A tryptophan on a helix of bacterial acylphosphatase is the most distinctive residue of the site considered here, which also includes a neighbouring arginine and a glycine-containing loop. This enzyme is the target of a 71-residue minibinder that faces it with one helix and a sheet. All structures and outcomes below are computed predictions, and experiments might show different effects on binding.

Target sequence: MEQKRLYKIHVSGRVQGVGFRWSAVHQAQSLGITGLVRNLPDGRVYIEAEGLEQQLDAFLQWCHKGPGWGFVESVTFISCTPSHYRDFRIDY

Starting binder sequence: MRRIEKYFFPFPVGEPTEEDFKRLEELAKEMGKEAKRIVKELGLDGKIVWDFAPDENGNIVLEIVRIVEER

A model of the two together, with the target as the first chain:
């Protein structure tokens, strides 16, 4: 059964100032994921990623690596019902 | 209580290309130098965090966030 889910994701580490949000947009577009990505004041990156579970799991795997030159310490998420995002954007 | 002040500095480069993405580490270092220059020029104190990303118009936007703790 093909059902969309919404993952609410928190990324910790050296993840701001390294292009994480830009990389996340690029990755989400290639996987067909919609949602948003936002920097939090505490230094984390917050993502709402919406799509099919297989694509979401691939996106999560990418989140553990990030853009390749920062440092991702941890990735946590919860699975929620869809919010029906139409694109993937940075939420300033 | 905390107050968040955000400053945005667009750098019109047109729509970002795959080449710009491939040079992401270099771009991040350039934006970091610019952020430090702006913080000094404006005399911002307190806790400063910064980042950069393309906006919907294809500009690279440098975001500087000043976190002010109230006493």
């Amino acid at each position: 059964m093909e059902q969309k889910r919404l993952y609410k994701i928190h990324v910790s580490g050296r993840v701001q100032g390294v292009g994480f949000r830009w990389s996340a947009v690029h990755q989400a577009q290639s996987l067909g994921i919609t949602g948003l990505v936002r920097n939090l004041p505490d230094g984390r990156v917050y993502i709402e990623a919406e799509g099919l579970e297989q694509q979401l799991d691939a996106f999560l795997q990418w989140c553990h690596k990030g853009p390749g030159w920062g440092f991702v310490e941890s990735v946590t998420f919860i699975s929620c019902t869809p919010s029906h995002y139409r694109d993937f954007r940075i939420d300033y | 209580m905390r107050r968040i002040e955000k400053y945005f500095f667009p750098f019109p480069v047109g729509e970002p290309t795959e080449e710009d993405f491939k040079r992401l580490e270099e771009l991040a270092k350039e934006m970091g130098k610019e952020a430090k220059r702006i913080v000094k020029e404006l005399g911002l104190d307190g806790k400063i965090v910064w980042d950069f990303a393309p906006d919907e118009n294809g500009n690279i936007v440098l975001e500087i966030v000043r976190i002010v703790e109230e006493r």

Each round makes one or two changes to the current lead, the highest-ranked design up to that point, and compares the variant with it. Changes always refer to the binder.

Round 1 makes D51Q/P54Y in the second strand. Binder Asp51 forms a salt bridge with target Arg21, hydrogen-bonds to Asn39 and the Gly17 backbone, and lies against Gln16, while binder Pro54 rests on target Trp22. The pair is predicted to be very harmful. No reliable bound arrangement emerges, and although losing the charge or crowding the tryptophan could each be responsible, their effects cannot be separated.

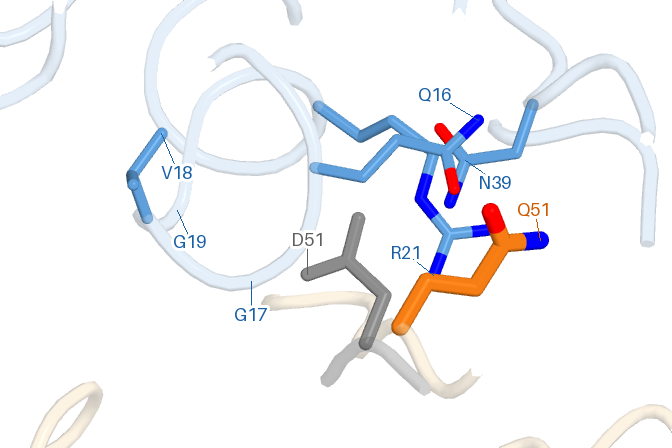
D51Q overlaid on the earlier pose, with the old side chain in gray, the new one in orange, and target Gln16, Gly17, Val18, Gly19, Arg21 and Asn39 in blue. In every panel, a dashed line is a polar contact in that particular model; the discussion ignores those that don't recur across predictions.

Round 2 combines L27I in the helix with V49L in the second strand. Binder Leu27 touches target Trp22, and binder Val49 only grazes target Gln16. The variant ranks far higher and becomes the current lead. Ile27 keeps the tryptophan contact, and Leu49 reaches target Pro41. The longer side chain may add useful nonpolar burial, though neither change is tested alone.

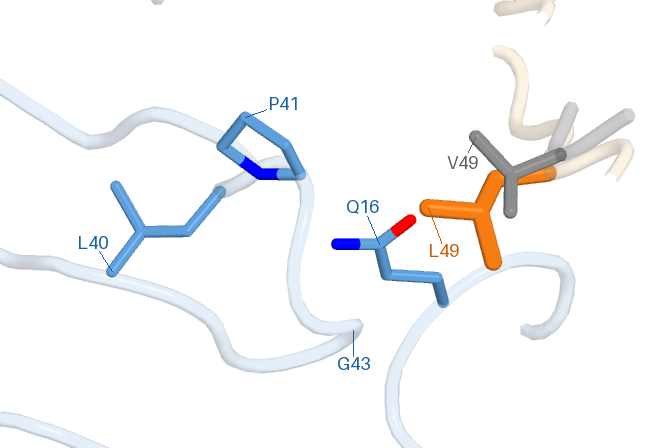
V49L with target Gln16, Leu40, Pro41 and Gly43.

Round 3 tests T17E/A53D. Binder Thr17, at the start of the helix, has no lasting contact, and binder Ala53, in the second strand, brushes target Arg21, Trp22, Ile90 and Tyr92. The pair is predicted to be harmless but brings no gain, so it is not kept. Asp53 forms a salt bridge with Arg21, lies against Ile90 and Tyr92, and hydrogen-bonds to the latter, while Glu17 finds no partner. The added contacts do not explain the unchanged rank.

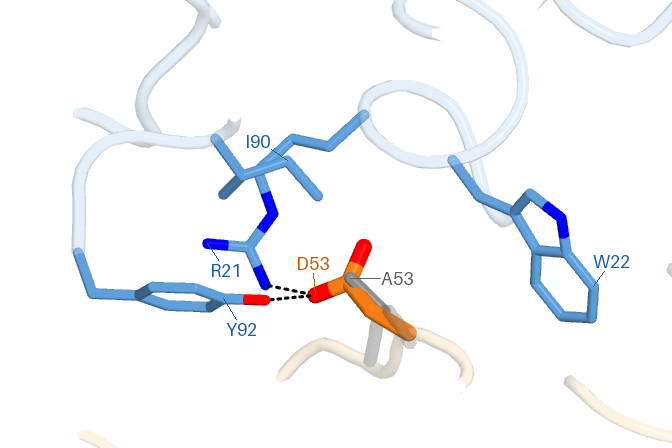
A53D with target Arg21, Trp22, Ile90 and Tyr92.

Round 4 changes adjacent strand residues with D51S/F52I. Binder Asp51 holds the polar network around target Arg21, and binder Phe52 fits against target Val18, Gly19 and Trp22. Binding is predicted to weaken greatly, and the variant cannot be placed with confidence. Serine lacks the charge and isoleucine the flat ring; either loss might matter.

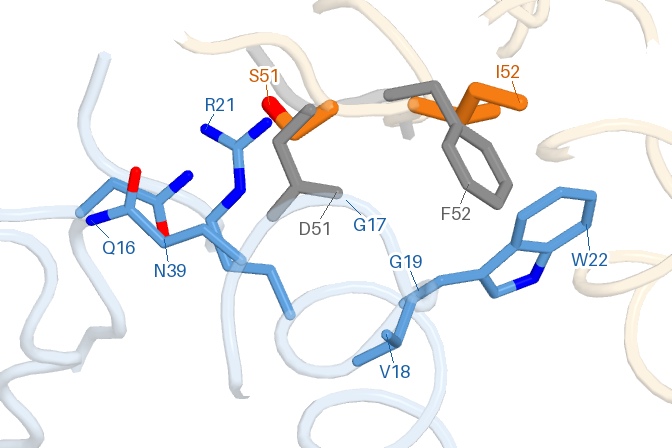
D51S/F52I overlaid on the earlier pose, with target Gln16, Gly17, Val18, Gly19, Arg21, Trp22 and Asn39.

Round 5 introduces W50S/E56D. Binder Trp50, in the second strand, covers target Gly17 and shares a backbone hydrogen bond with it, while Glu56, in a binder loop, forms a salt bridge with target Arg89. This variant ranks far lower. Ser50 scarcely meets Gly17, Asp56 has no stable partner, and the binder helix loses contacts with target Ser23 and His26. Both shorter side chains plausibly fall short of the surface.

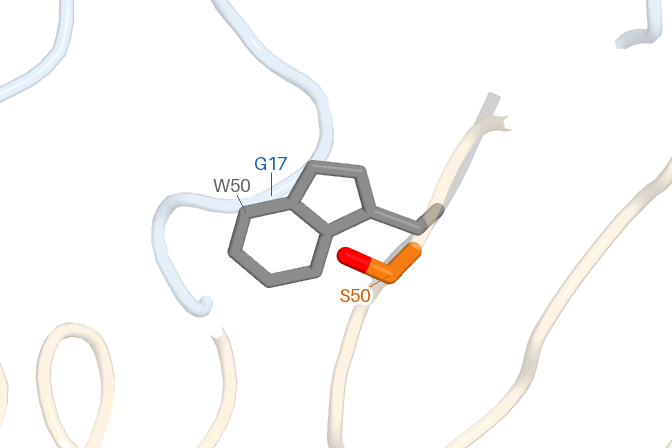
W50S beside target Gly17.

Round 6 makes the single change L24F, where the binder's helical leucine touches target Trp22 and Trp69. It is predicted to be strongly harmful, leaving no dependable model of the complex. Phenylalanine is also hydrophobic, so the likely difficulty is fitting a rigid ring into a space that suits leucine.

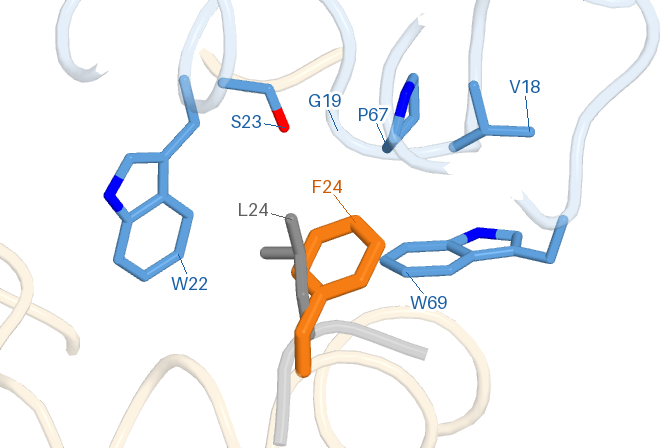
L24F overlaid on the earlier pose, with target Val18, Gly19, Trp22, Ser23, Pro67 and Trp69.

Round 7 tries P54M, replacing the binder proline that sits on target Trp22. The design ranks much lower. Met54 touches target Trp22 and Val25 and makes a backbone hydrogen bond to Tyr92, but binder Ile4, Glu18 and Ile27 lose their respective contacts with target Pro41, His26 and Trp22. Proline's compact ring and restricted backbone may help seat the whole interface.

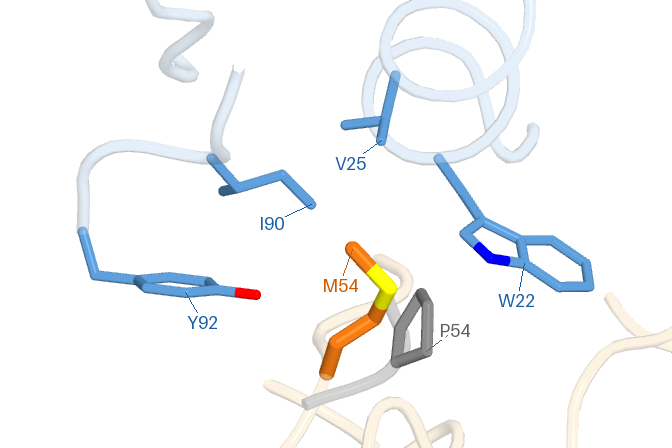
P54M with target Trp22, Val25, Ile90 and Tyr92.

Round 8 applies L24I/P54D to two binder residues that contact target Trp22, with the leucine also reaching Trp69. Together they are predicted to weaken binding sharply, and no trustworthy pose results. Branching near the helix backbone and placing a charge against the indole ring are both possible causes.

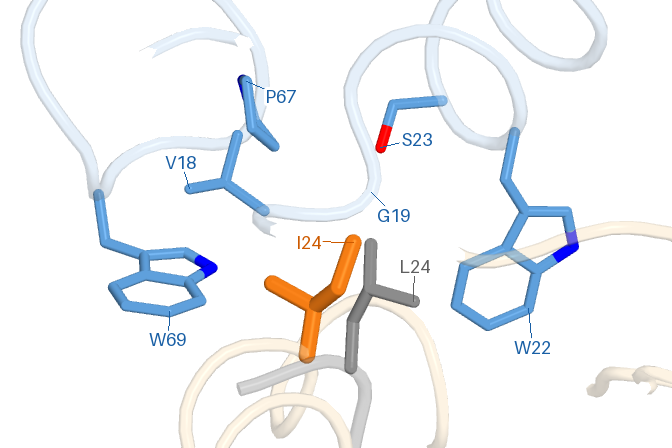
L24I with target Val18, Gly19, Trp22, Ser23, Pro67 and Trp69.

Round 9 takes A53D alone, at the binder alanine that only skims target Arg21, Trp22, Ile90 and Tyr92. The change is predicted to be helpful and enters the current lead. Asp53 again pairs with Arg21, contacts Ile90 and Tyr92, and hydrogen-bonds to the tyrosine, while binder Lys47 gains a hydrogen bond to the target Pro41 backbone. Another carboxylate appears to suit the arginine, and T17E may have offset that benefit in round 3.

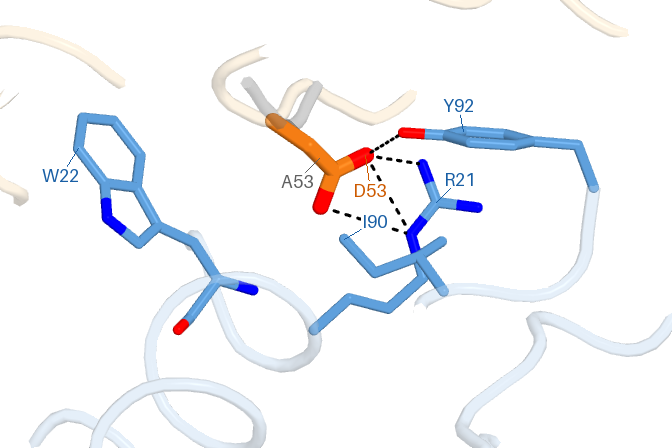
A53D among target Arg21, Trp22, Ile90 and Tyr92.

Round 10 moves to the first strand with F8I, where binder Phe8 leans on target Tyr92. Predicted binding is much weaker. Ile8 makes no persistent contact, suggesting that the reach and broad face of the aromatic ring matter here.

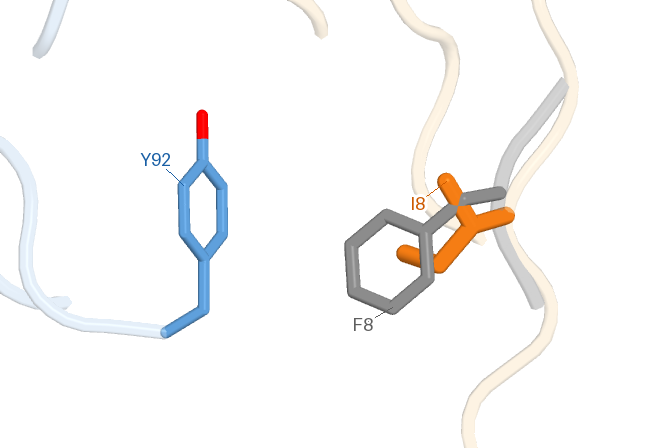
F8I beside target Tyr92.

Round 11 tests E18Q in the helix, where binder Glu18 has no consistent contact in the current lead. The rank is essentially unchanged, and glutamate stays. Gln18 settles against target His26, but neither this contact nor the removal of the charge seems to count for much.

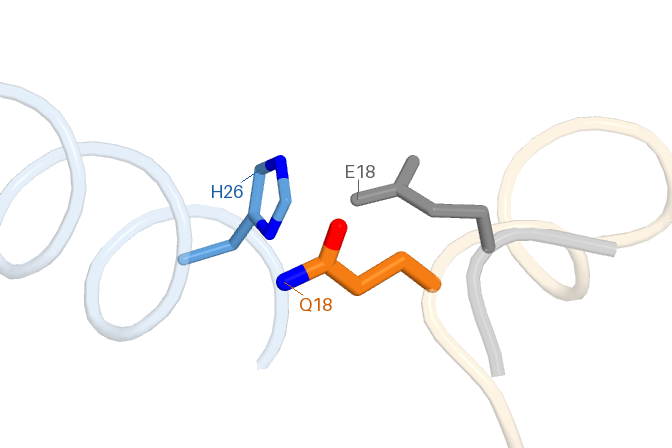
E18Q beside target His26.

Round 12 makes I27V, shortening a binder helix residue that touches target Trp22. The change is predicted to be harmless, with no advantage, and is not retained. Val27 no longer holds the tryptophan, which implies that this particular contact contributes little.

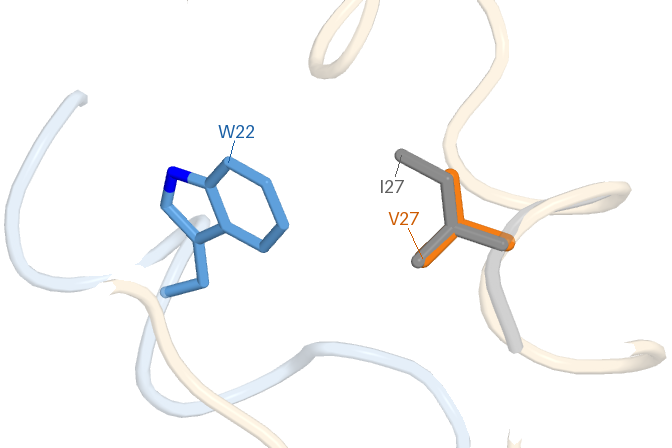
I27V beside target Trp22.

Round 13 introduces F52H at the binder ring that lies against target Val18, Gly19 and Trp22. The variant ranks far lower and has no well-defined placement on the target. Histidine is aromatic but smaller and more polar, so this patch probably needs a large nonpolar ring, a reading that also fits round 4.

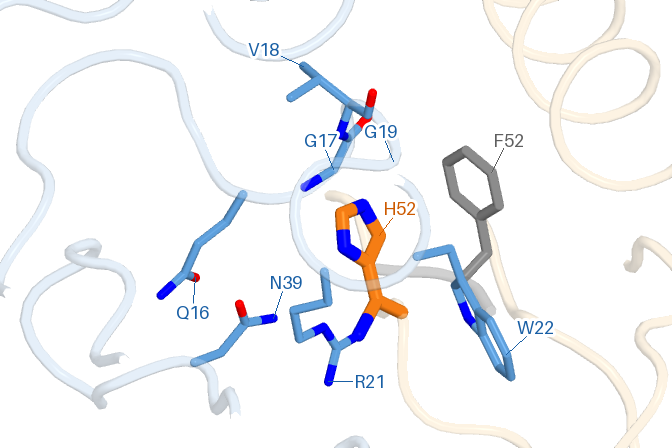
F52H with target Gln16, Gly17, Val18, Gly19, Arg21, Trp22 and Asn39.

Round 14 repeats P54M, now next to binder Asp53, with the proline still resting on target Trp22 beforehand. It is again predicted to be very harmful, and this time no credible complex is obtained. The preference for proline over methionine thus holds in both backgrounds, perhaps because it shapes the end of the strand.

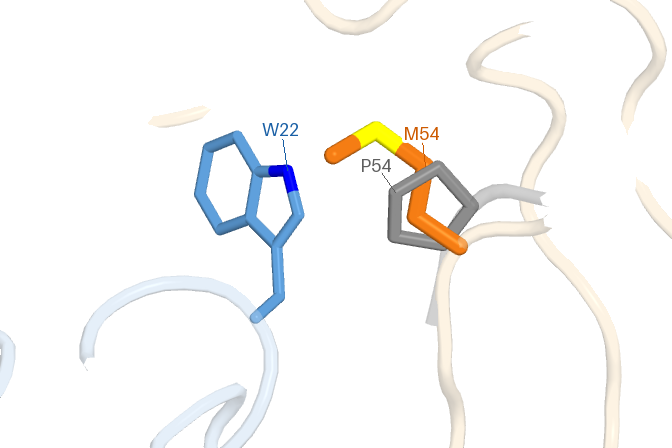
P54M beside target Trp22.

Round 15 makes L24V/P54I. In the current lead, binder Leu24 contacts target Gly19 and Trp22, and binder Pro54 also meets Trp22. The pair is predicted to weaken binding severely, and the bound geometry is uncertain. Neither change can be blamed alone, but simply keeping both positions hydrophobic appears insufficient.

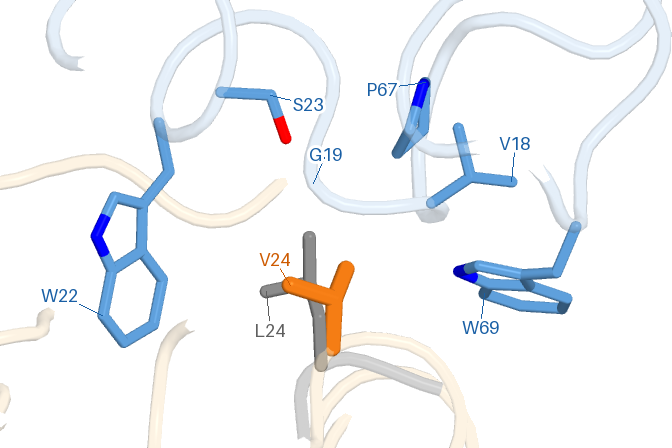
L24V overlaid on the earlier pose, with target Val18, Gly19, Trp22, Ser23, Pro67 and Trp69.

Round 16 tries D20L in the helix, where binder Asp20 has no stable contact in the current lead. The change is predicted to strengthen binding and is carried forward. Leu20 lies against target Trp22, and binder Ala28 now meets target Val18, although binder Pro16 leaves Trp22 and binder Asp53 loses its packing against target Tyr92. A nonpolar side chain probably covers the indole better than a carboxylate, and leucine also favors a helix.

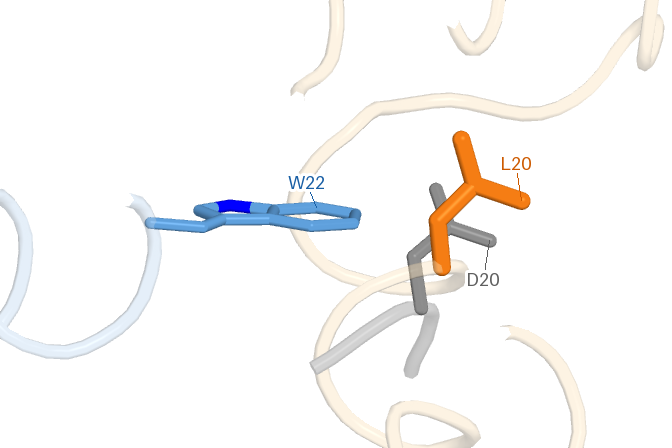
D20L beside target Trp22.

Round 17 makes E18G, at a binder glutamate that in this lead hydrogen-bonds to target His26. The variant ranks lower, and Gly18 has no sustained contact. Since glutamine is tolerated in round 11, the cost more likely reflects the missing side chain or a more flexible helix than the lost charge.

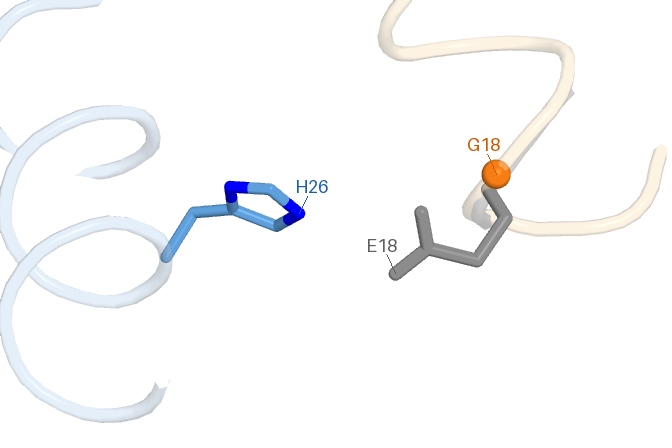
E18G beside target His26.

Round 18 tests K6I/D51L. Binder Lys6, in the first strand, lightly touches target Tyr92, while binder Asp51 bonds to target Gly17, Arg21 and Asn39. The combination is predicted to be highly harmful and gives no reliable pose. Leucine resembles aspartate in shape but cannot make its polar bonds, which is the likelier cause, although a part for K6I is not excluded.

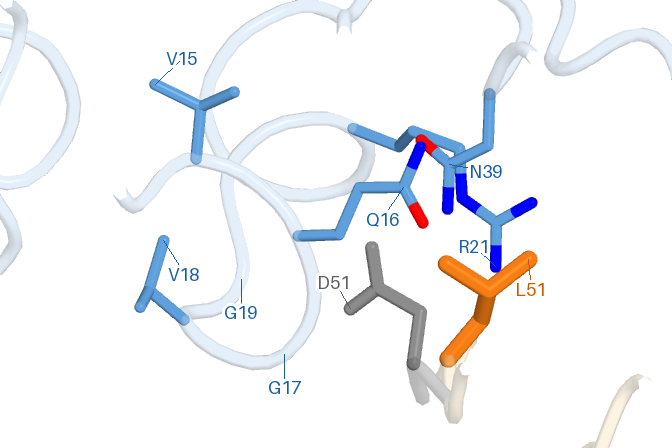
D51L overlaid on the earlier pose, with target Val15, Gln16, Gly17, Val18, Gly19, Arg21 and Asn39.

Round 19 makes T17E/A28S in the helix. By now binder Thr17 touches target Trp22, and binder Ala28 touches target Val18. The variant ranks higher and becomes the current lead. Glu17 lies against target Trp22 and hydrogen-bonds to it and to His26, while Ser28 hydrogen-bonds to the backbone of target Gly17. Either may help by supplying polar partners around the hydrophobic patch, but their contributions are not separated in this background.

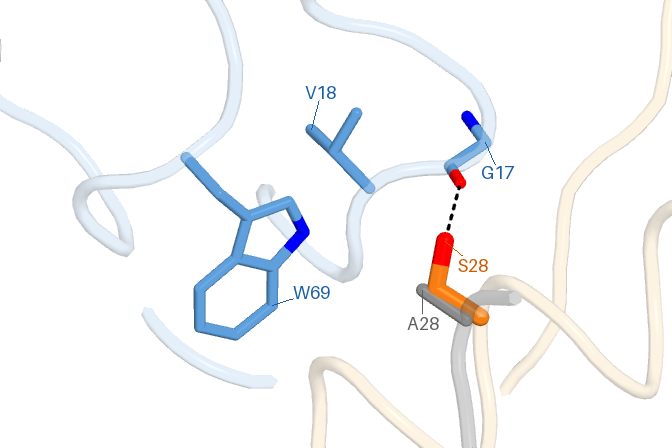
A28S with target Gly17, Val18 and Trp69.

The round 19 design is the best overall. It carries T17E/D20L/L27I/A28S/V49L/A53D, ranks far higher than the start, and has a confidently predicted interface.

Final binder sequence: MRRIEKYFFPFPVGEPEEELFKRLEEISKEMGKEAKRIVKELGLDGKILWDFDPDENGNIVLEIVRIVEER

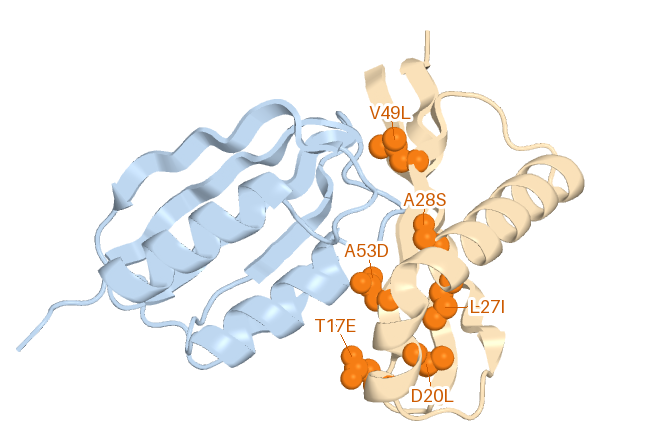
The whole final complex, with the target in pale blue, the binder in pale orange, and side chains that differ from the start as orange spheres.

The predictions favor a binder that surrounds target Trp22 with closely fitting nonpolar side chains: leucine at binder positions 20 and 24, phenylalanine at 52 and proline at 54, accompanied by binder Phe21 and Ile60, which are not varied. They also favor carboxylates around target Arg21, supplied by binder Asp51, Asp53 and Glu63. Of these, only Asp53 is tested alone, but every pair that removes Asp51 ranks far lower. Binder Phe8 against target Tyr92 is favored as well, as is probably binder Trp50 over target Gly17. Binder Leu49 against target Pro41 and the hydrogen bonds of binder Glu17 and Ser28 belong to favored pairs, with their individual value unresolved.

There is some latitude at the binder's periphery, where position 18 accepts glutamine and position 27 accepts valine. The predictions argue against glycine at 18, a bulky ring at 24, a polar ring at 52, trading the ring at 8 for isoleucine, and replacing Asp51 or Pro54. At the centre of this site, side-chain shape appears to matter as much as hydrophobicity, and additional contacts do not by themselves mean stronger predicted binding.